# Nanobody replacements at a helical site on an Enterococcus mundtii HEAT repeat protein

The target is a HEAT repeat domain-containing protein from Enterococcus mundtii, and the sequence used here may be one domain of it. The site lies near the start of this sequence, on a largely helical surface that mixes hydrophobic and acidic side chains.

Target sequence: MNGFNLLLELVNDNAEVAEYALDSLRSFDREPYKTMIISNVATIKKAESLLKNASLSVKHILEAFLQQNK

The binder is a nanobody (VHH) of 121 residues, with this starting sequence: QVQLVESGGGLVQAGGSLRLSCAASGYTSGIKIMGWFRQAPGKEREGVAAMFISNDRPLYADSVKGRFTISRDKGKNTVYLQMDSLKPEDTATYYCAAVTYSRSYGFEFHWGQGTQVTVSS

All structures and binding effects described here are computed predictions, not laboratory measurements. Numbering is sequential along each chain and follows no antibody scheme. Each design makes one replacement in the nanobody, beginning from the best design so far, and only improvements are carried forward.

## CDR1 and CDR2 against the target's N-terminal region

Should isoleucine be adopted in place of Lys32 in CDR1, the target is predicted to be held far more weakly than by the starting design. The lysine rests against target Leu10 and forms a salt bridge with target Asp13. Isoleucine offers hydrocarbon but no charge, and the variant has no reliable modelled position on the target, possibly because that pairing is lost.

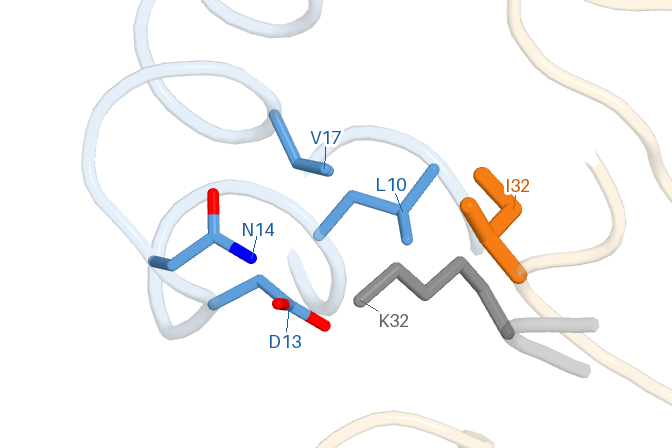
Isoleucine (orange) in place of Lys32 (gray), with target Leu10, Asp13, Asn14 and Val17 in blue. Dashes in these pictures mark polar contacts in a single prediction; some don't hold up in repeat predictions, and the text doesn't count them.

The design with glutamine in place of Arg57 in CDR2 is assessed next, and its predicted binding is weaker than that of the best design so far. The arginine lies against target Glu9 and pairs with its negative charge. Glutamine's contacts are uncertain, but a neutral amide cannot reproduce a salt bridge, which may explain the decline.

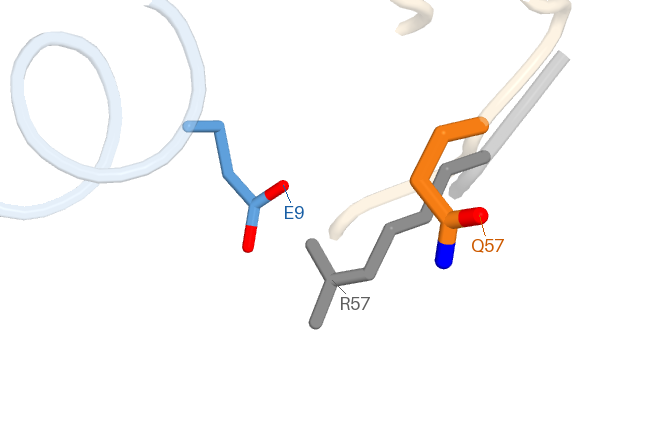
Glutamine in place of Arg57, with target Glu9.

With tyrosine in place of Leu59, also in CDR2, predicted affinity sinks far below that of the starting design. The leucine touches target Met1 and Asn5. No dependable complex emerges for the variant, and one possibility is that the larger, rigid ring fits this space poorly.

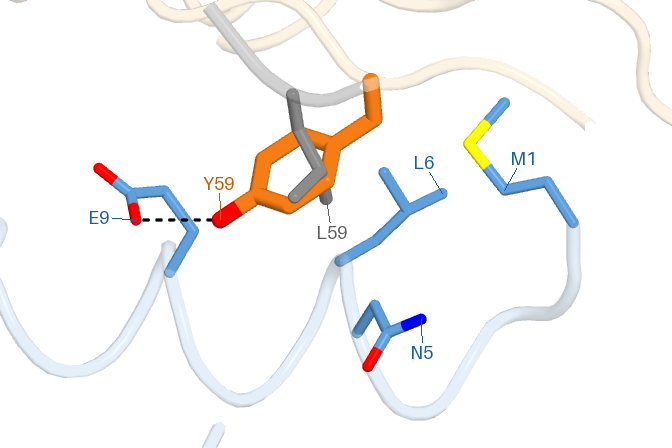
Tyrosine in place of Leu59, with target Met1, Asn5, Leu6 and Glu9.

Should aspartate stand in place of Lys32, a far weaker hold on the target is expected. How this variant would sit is unresolved. In the original arrangement, its short acidic side chain would face target Asp13, probably turning an attraction into a repulsion while offering little to target Leu10.

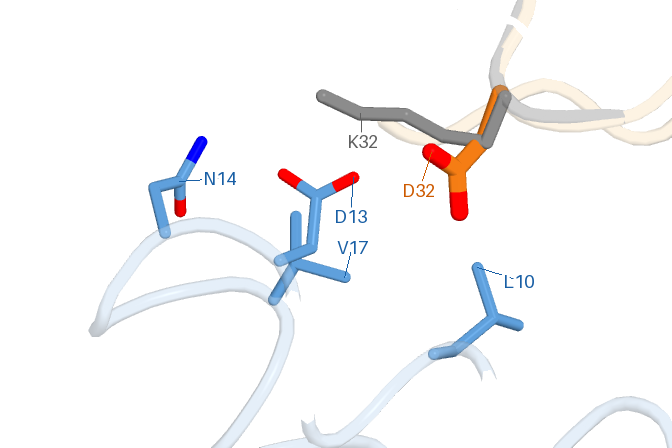
Aspartate in place of Lys32, overlaid on the earlier design's pose, with target Leu10, Asp13, Asn14 and Val17.

For tryptophan in place of Ile33 in CDR1, computed binding is far weaker than that of the best design so far. The isoleucine nestles against target Leu6 and Leu10, a natural match of aliphatic side chains. The bulky indole may crowd these leucines, although the variant cannot be placed well enough to show this.

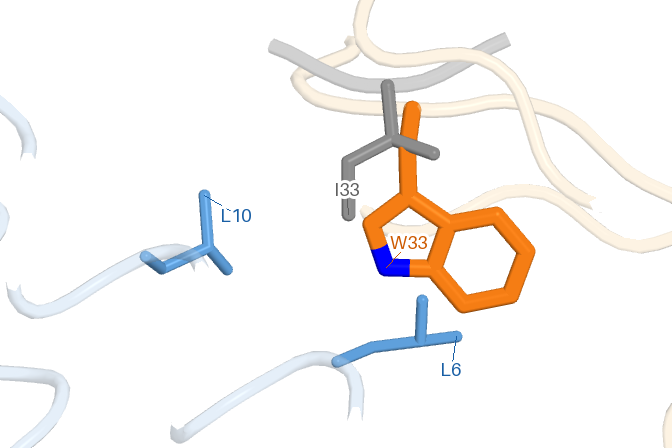
Tryptophan in place of Ile33, with target Leu6 and Leu10.

Predicted affinity with tyrosine in place of Arg57 falls far below the starting level. Like glutamine, tyrosine lacks the charge for a salt bridge with target Glu9, and no clear binding arrangement emerges. The inflexible ring might account for the heavier penalty.

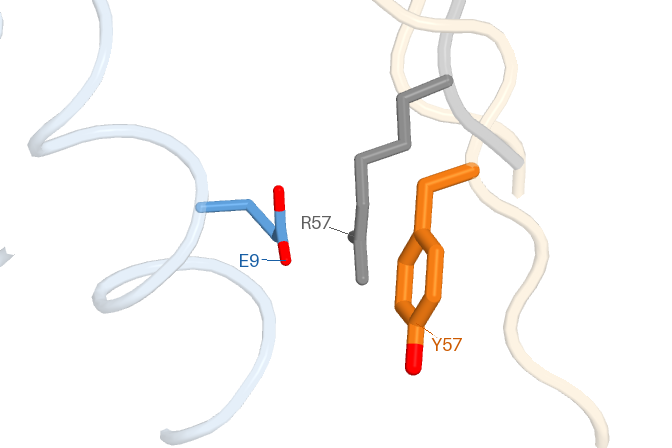
Tyrosine in place of Arg57, with target Glu9.

If leucine is used in place of Lys32, the target is predicted to be held more weakly. Leucine could in principle preserve the lysine's contact with target Leu10, but not its charge pairing with target Asp13. The modelled complex is too uncertain to explain why leucine costs less than isoleucine.

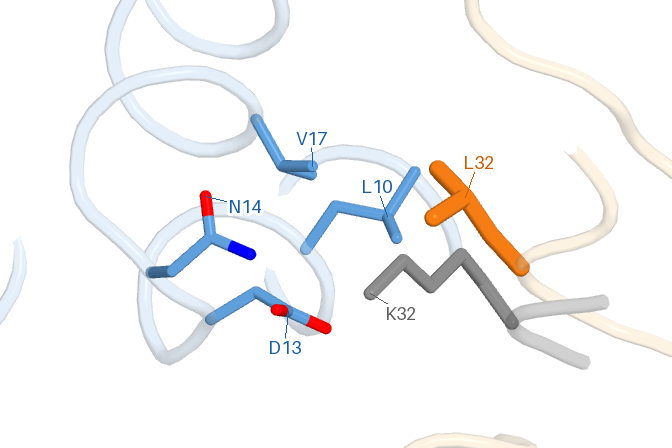
Leucine in place of Lys32, with target Leu10, Asp13, Asn14 and Val17.

Another design carries glutamate in place of Leu59, and its modelled binding is far weaker than that of the best design so far. A carboxylate replaces the nonpolar group that meets target Met1 and Asn5. Repulsion from nearby target Glu9 is plausible, though the new contacts cannot be assigned.

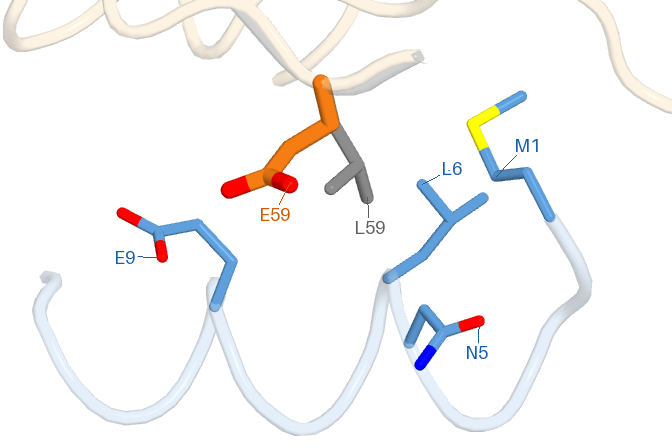
Glutamate in place of Leu59, overlaid on the earlier design's pose, with target Met1, Asn5, Leu6 and Glu9.

With glutamine in place of Leu59, expected affinity also drops far below the starting level, again without a trustworthy placement. Glutamine is neutral, so charge alone cannot explain the sensitivity of this position. Taken together, tyrosine, glutamate and glutamine suggest a preference for a nonpolar side chain of moderate size.

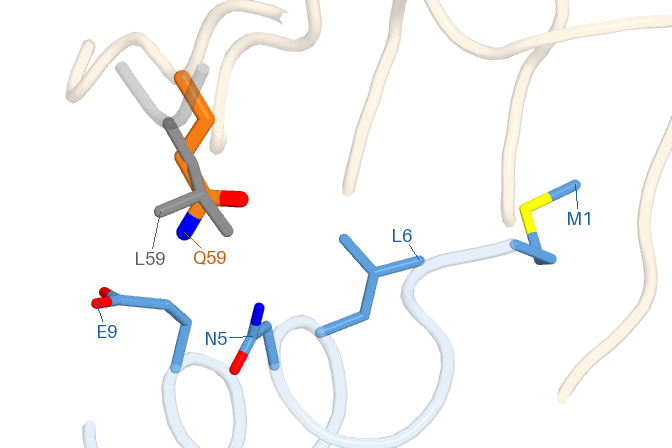
Glutamine in place of Leu59, with target Met1, Asn5, Leu6 and Glu9.

## CDR3 against target Glu16, Val17 and Tyr20

Should aspartate be adopted in place of Tyr101, the predicted hold on the target becomes far weaker. The tyrosine forms a hydrogen bond with target Glu16 and lies against that residue and target Val17 and Tyr20. The variant's orientation is unclear, but aspartate removes the broad ring and would bring like charges together, and either could contribute.

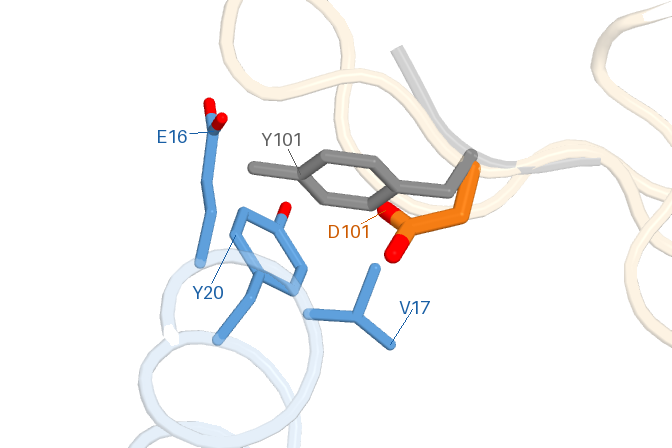
Aspartate in place of Tyr101, overlaid on the earlier design's pose, with target Glu16, Val17 and Tyr20.

## The surface around target Glu9, Leu10 and Asp13

The design with valine in place of Phe52 in CDR2 has stronger predicted binding than the starting design and becomes the best design so far. Phenylalanine contacts target Leu6, Glu9 and Leu10, whereas valine reaches only Glu9. Nanobody Leu59 also changes partners, leaving target Met1 and Asn5 for target Glu9. These contacts do not by themselves explain the gain, although a smaller side chain may let the loop settle more comfortably against the helix.

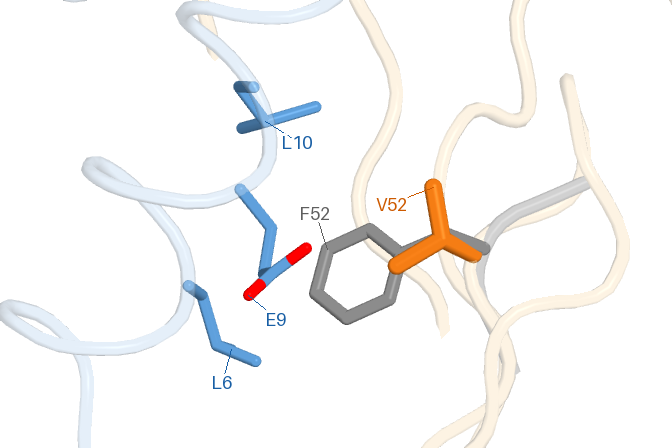
Valine in place of Phe52, with target Leu6, Glu9 and Leu10.

With arginine in place of Lys32, predicted affinity rises above that of the Val52 design, and both replacements are carried forward. Arginine keeps the contact with target Leu10 and the salt bridge with target Asp13, and it also reaches target Val17. Nanobody Ser54 now meets target Asp13 as well. Unlike isoleucine, leucine and aspartate, arginine retains the positive charge, and its extra length probably supplies the benefit.

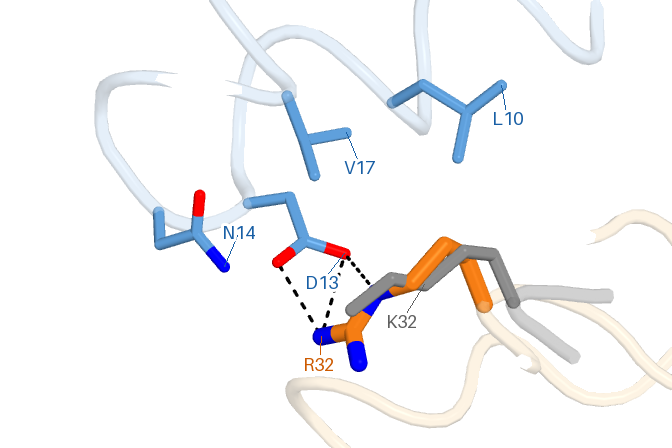
Arginine in place of Lys32, with target Leu10, Asp13, Asn14 and Val17.

## CDR3 across the target's helices

If glycine stands in place of Tyr101, the target is expected to be held far more weakly than by the design with Arg32 and Val52. Glycine has no side chain to bond with target Glu16 or cover target Val17 and Tyr20, and the variant finds no well-defined position. Since glycine adds no charge, loss of the tyrosine itself is the simplest explanation for both this result and the aspartate one.

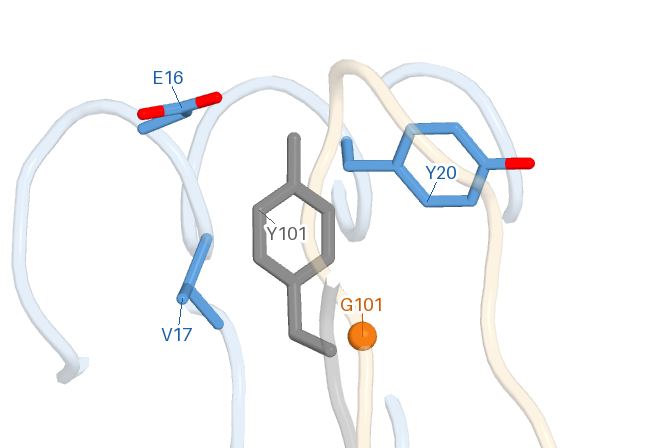
Glycine in place of Tyr101, overlaid on the earlier design's pose, with target Glu16, Val17 and Tyr20.

For histidine in place of Phe109, computed binding is weaker than that of the best design so far. In that design the phenylalanine touches target Leu6, while histidine makes no consistent contact with the target. Its smaller, more polar ring is probably a poorer partner for leucine.

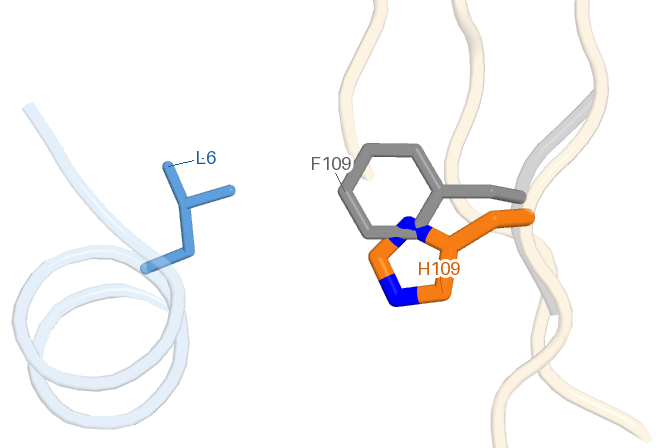
Histidine in place of Phe109, with target Leu6.

## CDR2 beside target Met1, Leu6 and Glu9

Modelled affinity with tyrosine in place of Val52 sinks far below that of the best design so far. Tyrosine still meets target Glu9, but nanobody Leu59 loses its contact with that residue. Neither aromatic side chain at position 52 is accompanied by this Leu59 contact, which suggests that a large ring interferes with how the loop sits.

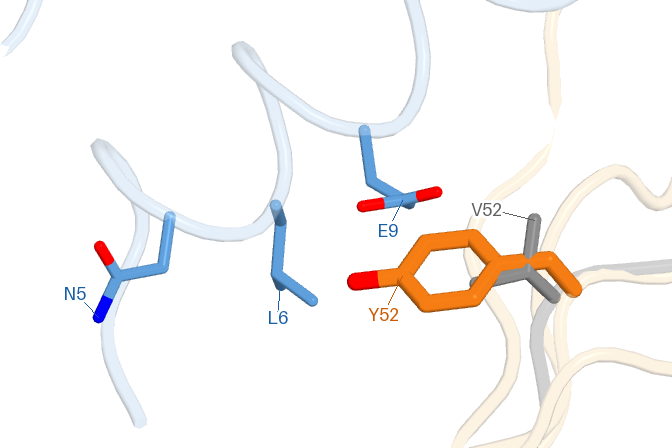
Tyrosine in place of Val52, with target Asn5, Leu6 and Glu9.

Should leucine be adopted in place of Ala50, the target is predicted to be held more tightly, and this replacement joins Arg32 and Val52. Alanine touches only target Met1, whereas leucine keeps that contact and extends to target Leu6. The longer aliphatic side chain appears to fill hydrophobic space that a methyl group leaves open.

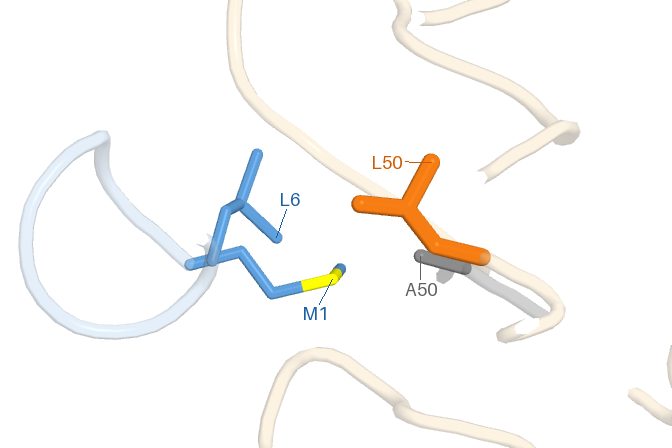
Leucine in place of Ala50, with target Met1 and Leu6.

## CDR3 at the hydrophobic patch around target Leu7 and Ala21

The design with tyrosine in place of Phe107 has far weaker predicted binding than the best design so far. The phenylalanine sits among target Leu7, Leu10, Val17, Tyr20 and Ala21, a largely nonpolar setting. Tyrosine adds only a hydroxyl, but that group may lack both room and a hydrogen-bonding partner there. No reliable complex is obtained to confirm this reading.

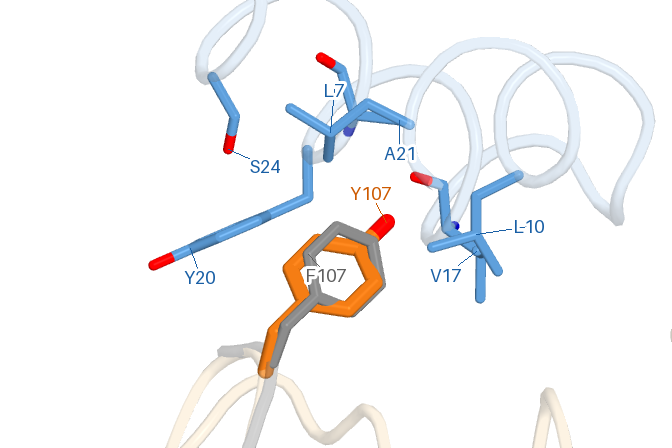
Tyrosine in place of Phe107, overlaid on the earlier design's pose, with target Leu7, Leu10, Val17, Tyr20, Ala21 and Ser24.

## The whole interface

The best design overall has arginine in place of Lys32, leucine in place of Ala50 and valine in place of Phe52. Its predicted binding is far stronger than that of the starting nanobody, and its interface is modelled with confidence.

Final sequence: QVQLVESGGGLVQAGGSLRLSCAASGYTSGIRIMGWFRQAPGKEREGVALMVISNDRPLYADSVKGRFTISRDKGKNTVYLQMDSLKPEDTATYYCAAVTYSRSYGFEFHWGQGTQVTVSS

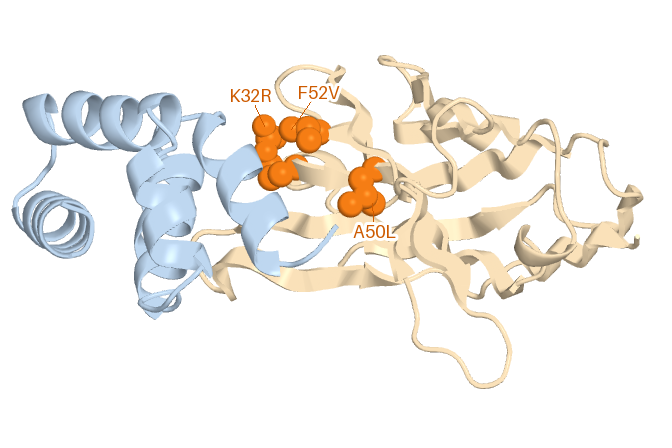
The whole final complex, with the target in pale blue, the nanobody in pale orange and the side chains that differ from the start as orange spheres.

The predictions favor a binder that covers the target's hydrophobic surface and meets its acidic residues with positive charges. Nanobody Arg32 pairs with target Asp13, and Arg57 with target Glu9. Arginine is the preferred residue among those tried at both positions. Nanobody Arg103 similarly pairs with target Glu16, although no replacement tests its contribution.

On the hydrophobic surface, the predictions favor nanobody Phe107 in the nonpolar patch and Tyr101 across target Val17 and Tyr20, with its hydrogen bond to target Glu16. Phenylalanine is also preferred to histidine at nanobody position 109, although it is not among the final design's contacts. Elsewhere in the nanobody, aliphatic side chains of suitable size fare best: Ile33 and Leu50 against target Leu6, and a compact Val52 together with Leu59 along target Glu9.

The changes to avoid in the binder, according to these predictions, are loss of positive charge at 32 or 57, bulky aromatic rings at 33, 52 or 59, polar or acidic side chains at 59, removal of the ring at 101 and addition of a hydroxyl to the ring at 107.